A minibinder for phenylalanine--tRNA ligase

The binder covers a mostly helical surface of phenylalanine--tRNA ligase, where leucines lie among acidic side chains and arginines. It starts as a 70-residue design that makes contact through its second and third helices.

Target sequence: MKRTTKEKDKPLSKYPAVINDISFWLPSENYTENDFYDLVRTIGGDLVEKVDLIDKFEHPKTHKTSHCYRITYRHMERTLSQSEVRRVHQAVQEAAVRLLAVEGRF

Starting binder: SEIVEAMKKIIAIAPKDRRERLFVKILKRYLKLDPETAERKFKENADIFAFLLNISVDELYEILEKKAKQ

Predicted starting complex, target first:
């Protein structure tokens, strides 16, 4: 079952968003965008408002594919601290590398 | 190996939630590798698997041991 796509996205929360991007090279096989969406939702839970794929790039020499995702962190009921967002985002980065076999881009 | 046999049995069970779905997907990828490599990758990442499933590493290995005996 695929996720409901957003069609008319307006912030319902009056609390500020914290936006963090993550870029990585994909493994040679067995990666889907939904794997990443599931990972972010599992780790981030209620802190994650949305995840958008904002760029795709294929390296012309190595044929490695790179994705860049934008994660919008926002809570419906409170302001998020910078430290908790940083901790969650770092956990997402680590989990992506270790579990989805992606290679972090600097 | 006992870990690889447990993995085979775990992927046969329908996942109940997002956490299990992701875990099963990763195990399916590991099982495409030779058994020695699959076991090594599992052991190397046991801590983050436990974190993903919201259990301890000891509980993770208890689950595997139980499944290997089924």
């Amino acid at each position: 079952m695929k996720r409901t796509t957003k069609e008319k996205d307006k912030p319902l929360s009056k609390y500020p968003a914290v936006i963090n991007d993550i870029s990585f090279w994909l493994p040679s096989e067995n990666y889907t965008e939904n794997d990443f969406y599931d990972l972010v939702r599992t780790i981030g839970g209620d802190l994650v408002e949305k995840v958008d794929l904002i760029d795709k790039f294929e390296h012309p020499k190595t044929h490695k594919t790179s994705h860049c995702y934008r994660i919008t962190y926002r809570h419906m009921e409170r302001t998020l601290s910078q430290s908790e967002v940083r901790r969650v985002h770092q956990a997402v980065q680590e989990a992506a590398v270790r579990l989805l076999a992606v290679e972090g881009r600097f | 190996s006992e870990i690889v046999e447990a993995m085979k049995k775990i992927i046969a069970i329908a996942p109940k939630d997002r956490r299990e779905r992701l875990f099963v997907k990763i195990l399916k990828r590991y099982l495409k590798l030779d058994p020695e490599t699959a076991e090594r990758k599992f052991k190397e990442n046991a801590d983050i698997f436990a974190f993903l499933l919201n259990i301890s590493v000891d509980e993770l290995y208890e689950i595997l041991e139980k499944k290997a005996k089924q």

Nothing here is measured in a lab: all structures and outcomes come from computational prediction. Each variant is built on and compared with the reference, the best design so far.

Q: Binder R18 lies against target D38, R41 and T42. What does R18K do to the predicted strength of the complex?

A: Weakens it. The model cannot place the variant reliably. Lysine keeps the charge, so arginine's broader tip may matter in this setting.

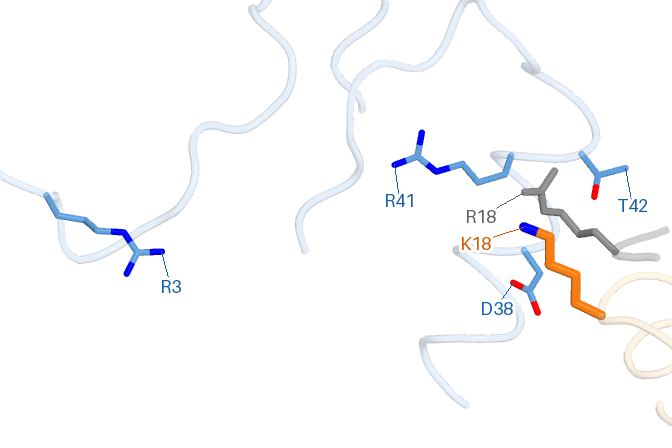
R18K near target D38, R41 and T42, with the old side chain gray, the new one orange and target residues blue. Only one of the repeated predictions is pictured each time, with dashes for its possible hydrogen bonds; the text counts only contacts that most of the models share.

Q: Binder L52 rests on target T42. Is L52I predicted to be positive, negative or null for affinity?

A: Null, most likely. Isoleucine still meets T42, and binder N45 gains contact with target L99. Either hydrophobic shape seems to fit, and the reference stays.

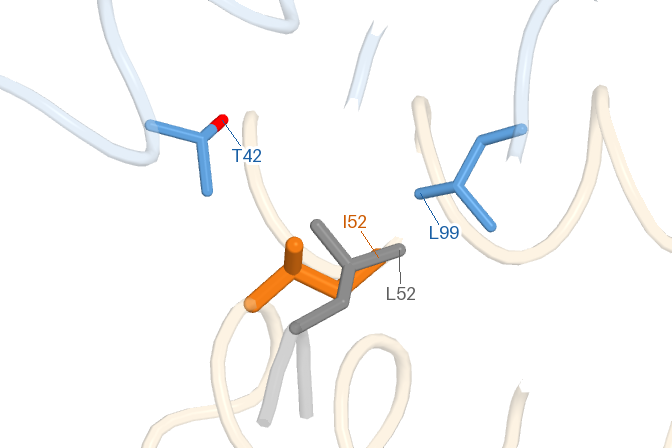
L52I beside target T42 and L99.

Q: Binder R19 touches target T42, and binder R21 forms a salt bridge with target D38. Does R19S+R21D favour or disfavour binding?

A: It is predicted to disfavour binding. No dependable pose emerges. An aspartate facing D38 could turn attraction into repulsion, though losing R19 may also contribute.

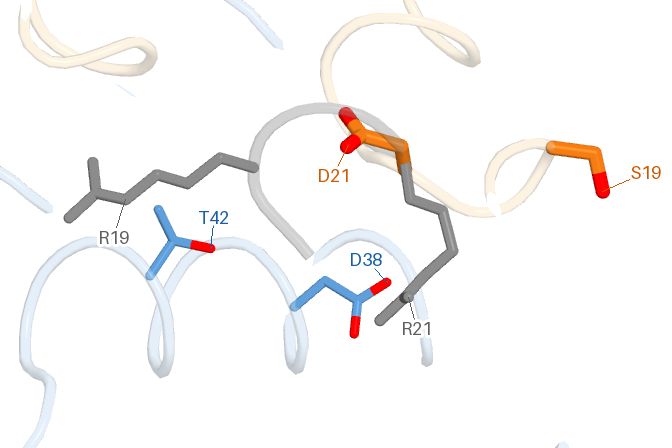
R19S+R21D laid onto the earlier pose, with target D38 and T42.

Q: Binder I48 sits against target E94, A95, R98 and L99, while binder F51 grazes target I43. Does I48A+F51L help, hurt or stay neutral?

A: It helps in the model and becomes the reference. A48 touches only L99, L51 brushes target I43 and A91, and binder L22 gains target D35. Smaller side chains may let the helix settle better, but neither substitution is tested alone.

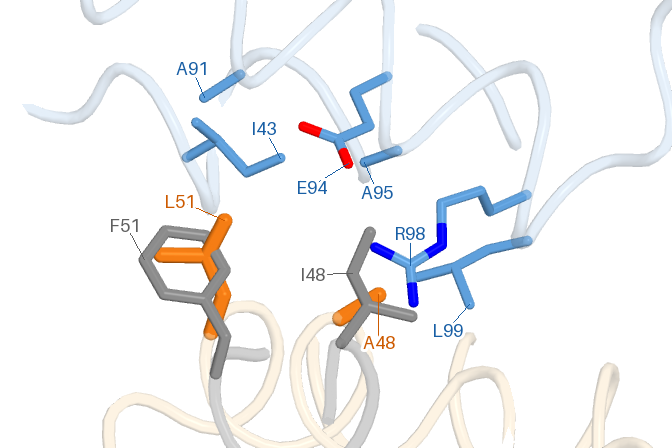
I48A+F51L among target I43, A91, E94, A95, R98 and L99.

Q: Binder R21 pairs with target D38. Is binding enhanced by R21D alone?

A: No, predicted binding is greatly diminished. D21 makes no lasting contact, and binder R18 loses target R41. This isolated change suggests that the acidic patch needs a positive partner here.

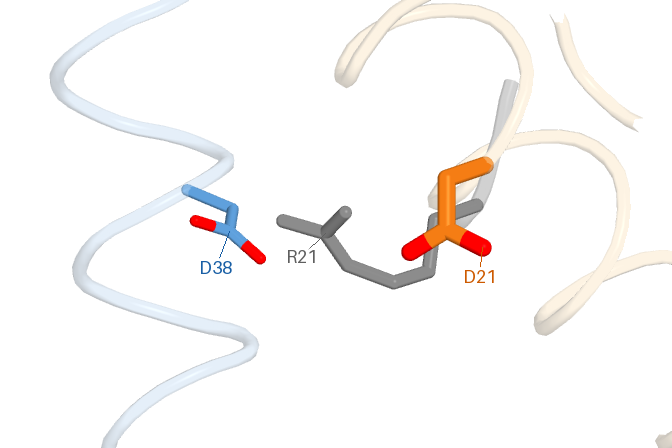
R21D opposite target D38.

Q: Binder N45 hydrogen-bonds to target R98. What does N45D do to the modelled strength of the complex?

A: Nothing notable, so the reference stays. D45 forms a salt bridge with R98, and binder L22 picks up target D38. With binder D47 already pairing with R98, another acid may add little.

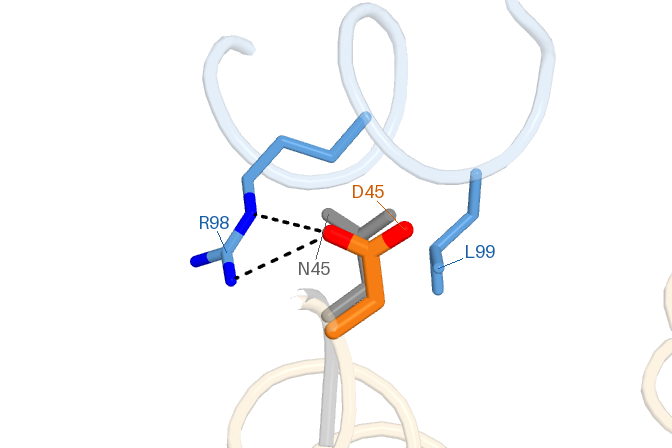
N45D beside target R98 and L99.

Q: Binder L22 contacts target D35 and L39, and binder D47 bridges to target R98 near the like-charged target E94. How does L22I+D47S rate for affinity?

A: Strongly negative, by prediction. I22 touches target D38 instead, S47 offers R98 only a hydrogen bond, and binder L52 loses target T42. Branching near the backbone may spoil the fit at 22, but the lost charge could matter too.

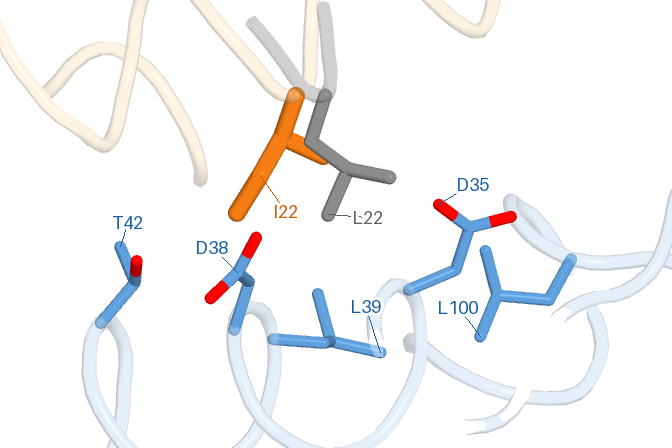
L22I among target D35, D38, L39, T42 and L100.

Q: Binder R18 lies on target D38 and R41, binder F49 touches target L99, and binder E65 has no stable contact. Does R18E+F49L+E65K favour or disfavour binding?

A: It favours predicted binding and is carried forward. L49 keeps L99, K65 stays off the interface, and E18 lies against D38 despite their like charges. Binder R21 adds a salt bridge to target D35, L22 reaches target L100, and K25 bonds to the backbone of target N30. Better seating of the second helix may outweigh the repulsion, though no single substitution can be credited.

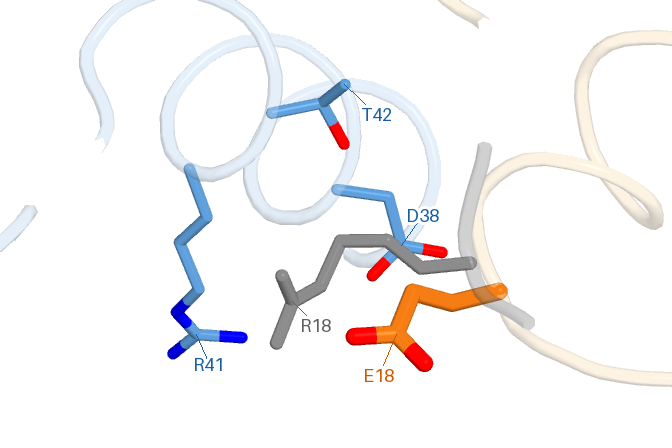
R18E near target D38, R41 and T42.

Q: Binder F42 has no steady hold on the target, and binder N45 bonds to target R98. Is F42I+N45D helpful, hurtful or neutral?

A: It hurts badly in the prediction. The pose shifts, and neither new residue holds the target. Binder R21 loses target D35 and D38, and binder L22 loses target L100. Since N45D was harmless earlier, F42 may support the binder's fold.

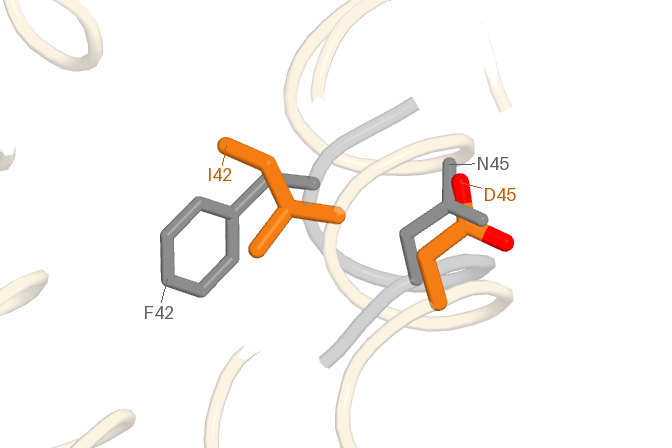
F42I+N45D, with the old binder laid onto the new pose and no target residue near enough to draw.

Q: Binder N45 still bonds to target R98, while binder L64 and K69 make no regular contact. Is binding enhanced by N45D+L64M+K69S?

A: No, it is computed to be much diminished, with no trustworthy pose. The contacts do not explain why.

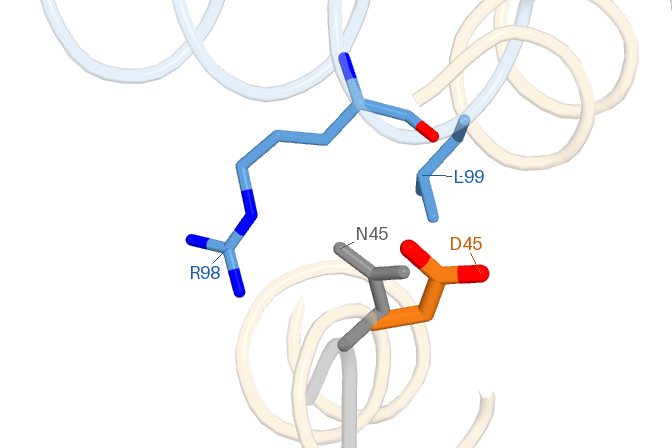
N45D laid onto the earlier pose, beside target R98 and L99.

Q: Binder I26 rests on target L99, and binder N45 and D47 both engage target R98. What does I26R+N45D+D47E do to the predicted strength of the complex?

A: Strengthens it, giving a new reference. R26 keeps L99, bonds to its backbone and pairs with target E29. D45 takes over the R98 salt bridge as E47 lets go. Binder R29 trades the L99 backbone for E29, K25 releases target N30, and L22 swaps target L100 for D38. The rearranged polar contacts may explain the joint gain.

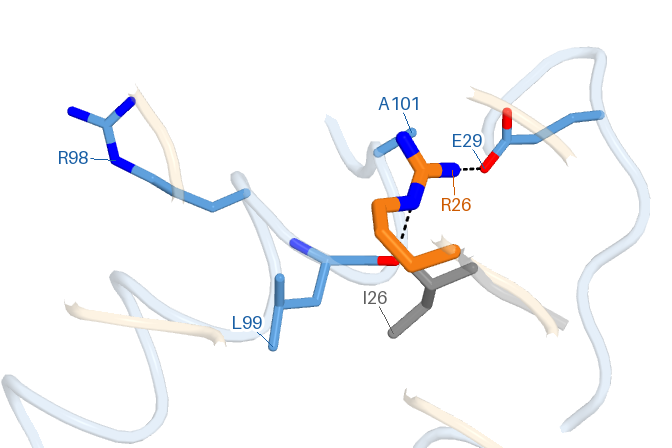
I26R near target E29, R98, L99 and A101.

Q: Binder M7 lacks a steady contact, binder E18 touches target D38, and binder D45 pairs with target R98. Is M7I+E18R+D45N positive, negative or null for modelled affinity?

A: Very negative, most likely, as no clear pose is found. R18 and N45 both served in earlier designs, so context may matter: with E47 disengaged, D45N removes the remaining salt bridge to R98. M7I could also disturb the fold.

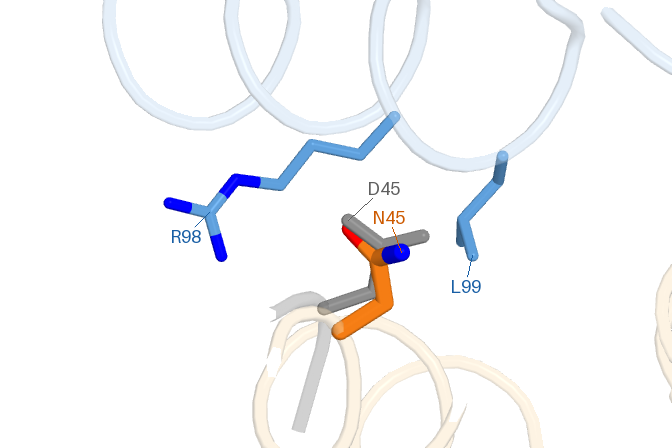
D45N beside target R98 and L99.

Q: Binder E18, D45 and L51 meet target D38, R98 and I43, respectively. Does E18R+D45Q+L51R favour or disfavour binding?

A: It strongly disfavours predicted binding, and the placement becomes uncertain. Removing the acid beside R98 and putting a charge against hydrophobic I43 are both plausible causes.

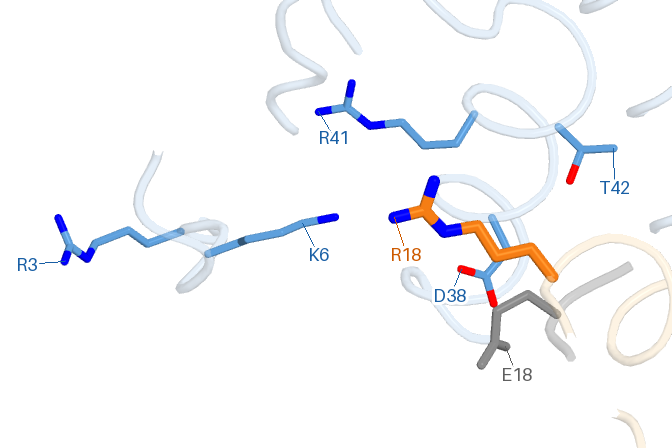
E18R near target D38, R41 and T42, with R3 and K6 also drawn.

Q: Binder L22 covers target D35, D38 and L39, binder D45 pairs with target R98, and binder L49 touches target L99. Does L22N+D45N+L49P help, hurt or stay neutral?

A: It hurts severely in the model, which settles on no reliable complex. Asparagines give up a hydrophobic contact and a charge, and proline probably disrupts the third helix.

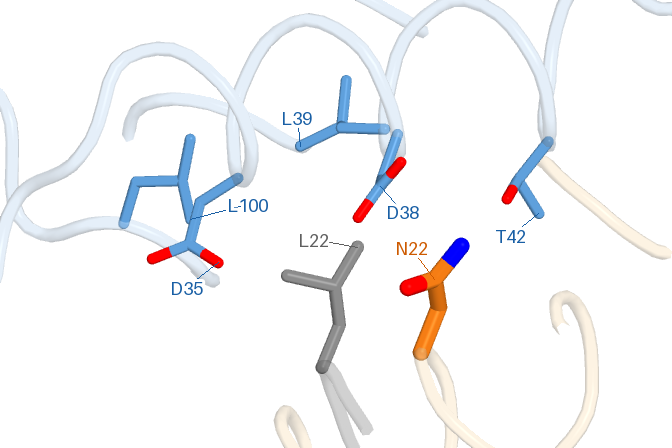
L22N among target D35, D38, L39, T42 and L100.

Q: Binder R21 bridges to target D35 and D38, binder R29 pairs with target E29, and binder L51 touches target I43. Is binding enhanced by R21I+R29Y+L51M?

A: No, a large drop is predicted. The binder lands differently: I21 has no stable partner, Y29 meets target D55 and the I54 backbone, and M51 touches target K61. Losing the arginines probably frees it from the original site.

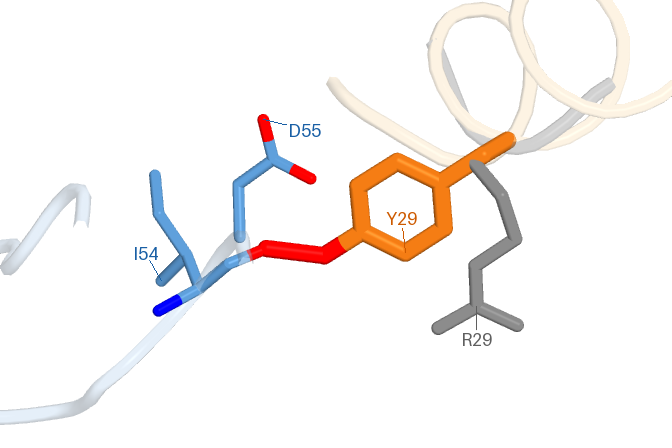
R29Y near target I54 and D55, with the old binder laid onto the new pose.

Q: Binder E18 touches target D38, and binder A48 sits against target R98 and L99. What does E18K+A48H do to the computed strength of the complex?

A: Weakens it. K18 still touches D38, while H48 spreads over target E94, A95, R98 and L99 and hydrogen-bonds to E94. Binder R26 gives up target E29 and the L99 backbone for the R98 backbone. Bulk at 48 may displace the binder, although lysine at 18 also fared poorly before.

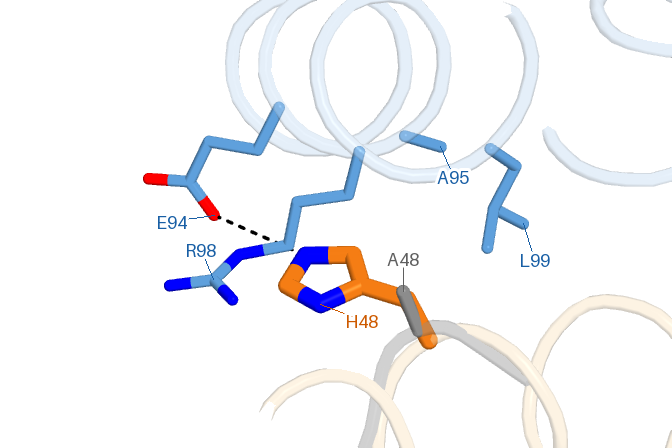
A48H against target E94, A95, R98 and L99.

Q: Binder R26 pairs with target E29 and holds target L99 through packing and a backbone hydrogen bond. Is R26T positive, negative or null for predicted affinity?

A: Positive, most likely, and it becomes the reference. T26 keeps both interactions with L99. Binder R29 leaves E29 to bond with the target's R98 and L99 backbone, and binder K25 regains the target N30 backbone. The compact threonine seems to give its neighbours room.

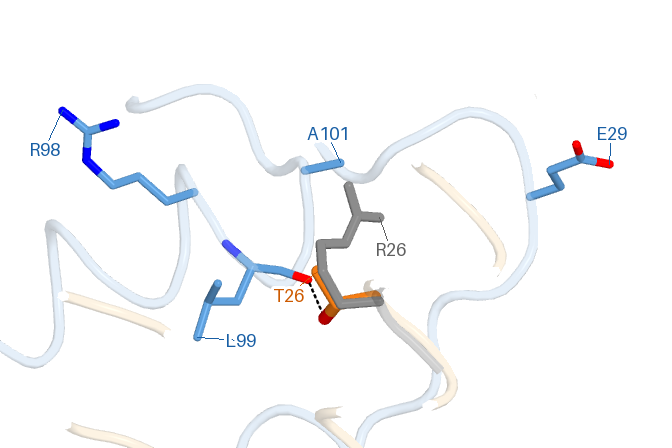
R26T near target E29, R98, L99 and A101.

Q: Binder E18 touches target D38, binder D45 pairs with target R98, and binder L52 rests on target T42 and L99. Does E18N+D45Q+L52Q favour or disfavour binding?

A: It heavily disfavours binding in the model, leaving no convincing pose. Losing the salt bridge or making the hydrophobic contact at 52 polar could be responsible.

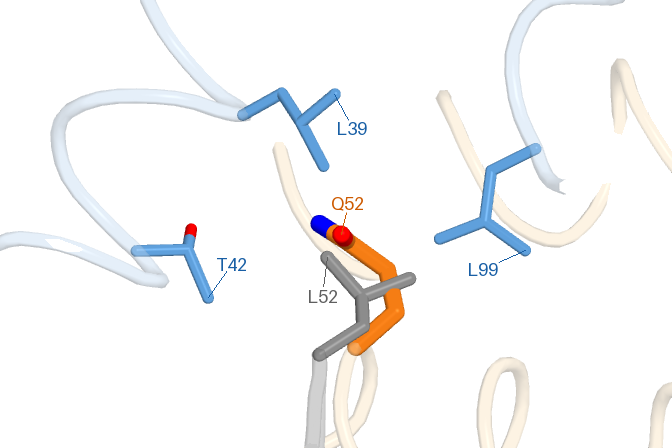
L52Q near target L39, T42 and L99.

The best design overall is the R26T variant, predicted to bind far better than the start and with a confidently modelled interface. Relative to the start, it carries R18E+I26T+N45D+D47E+I48A+F49L+F51L+E65K.

Final binder: SEIVEAMKKIIAIAPKDERERLFVKTLKRYLKLDPETAERKFKEDAEALALLLNISVDELYEILKKKAKQ

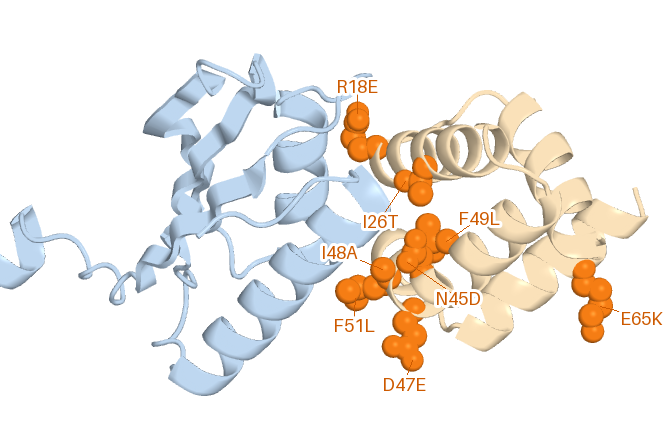
The final complex, with the target pale blue, the binder pale orange and the changed side chains as orange spheres.

The predictions favour positive binder residues facing target D35 and D38: R21, which has the clearest evidence, supported by K25. They also favour a hydrophobic centre, with binder L22 on target L39, L49 on L99, L51 on I43, and leucine or isoleucine at 52 on T42.

Around target R98 and L99, the predictions favour compact binder residues, threonine at 26 and probably alanine at 48, with R29 bonding to the target backbone. Every reference offers R98 an acid, from either 47 or 45. Glutamate at binder position 18 belongs to the best design, but its own effect is never isolated.

The predictions argue against an acid at binder position 21 and lysine at 18. More tentatively, since these changes come in groups, they argue against polar residues at 22, 51 or 52, bulk at 48, proline in the third helix, and replacing the binder's F42.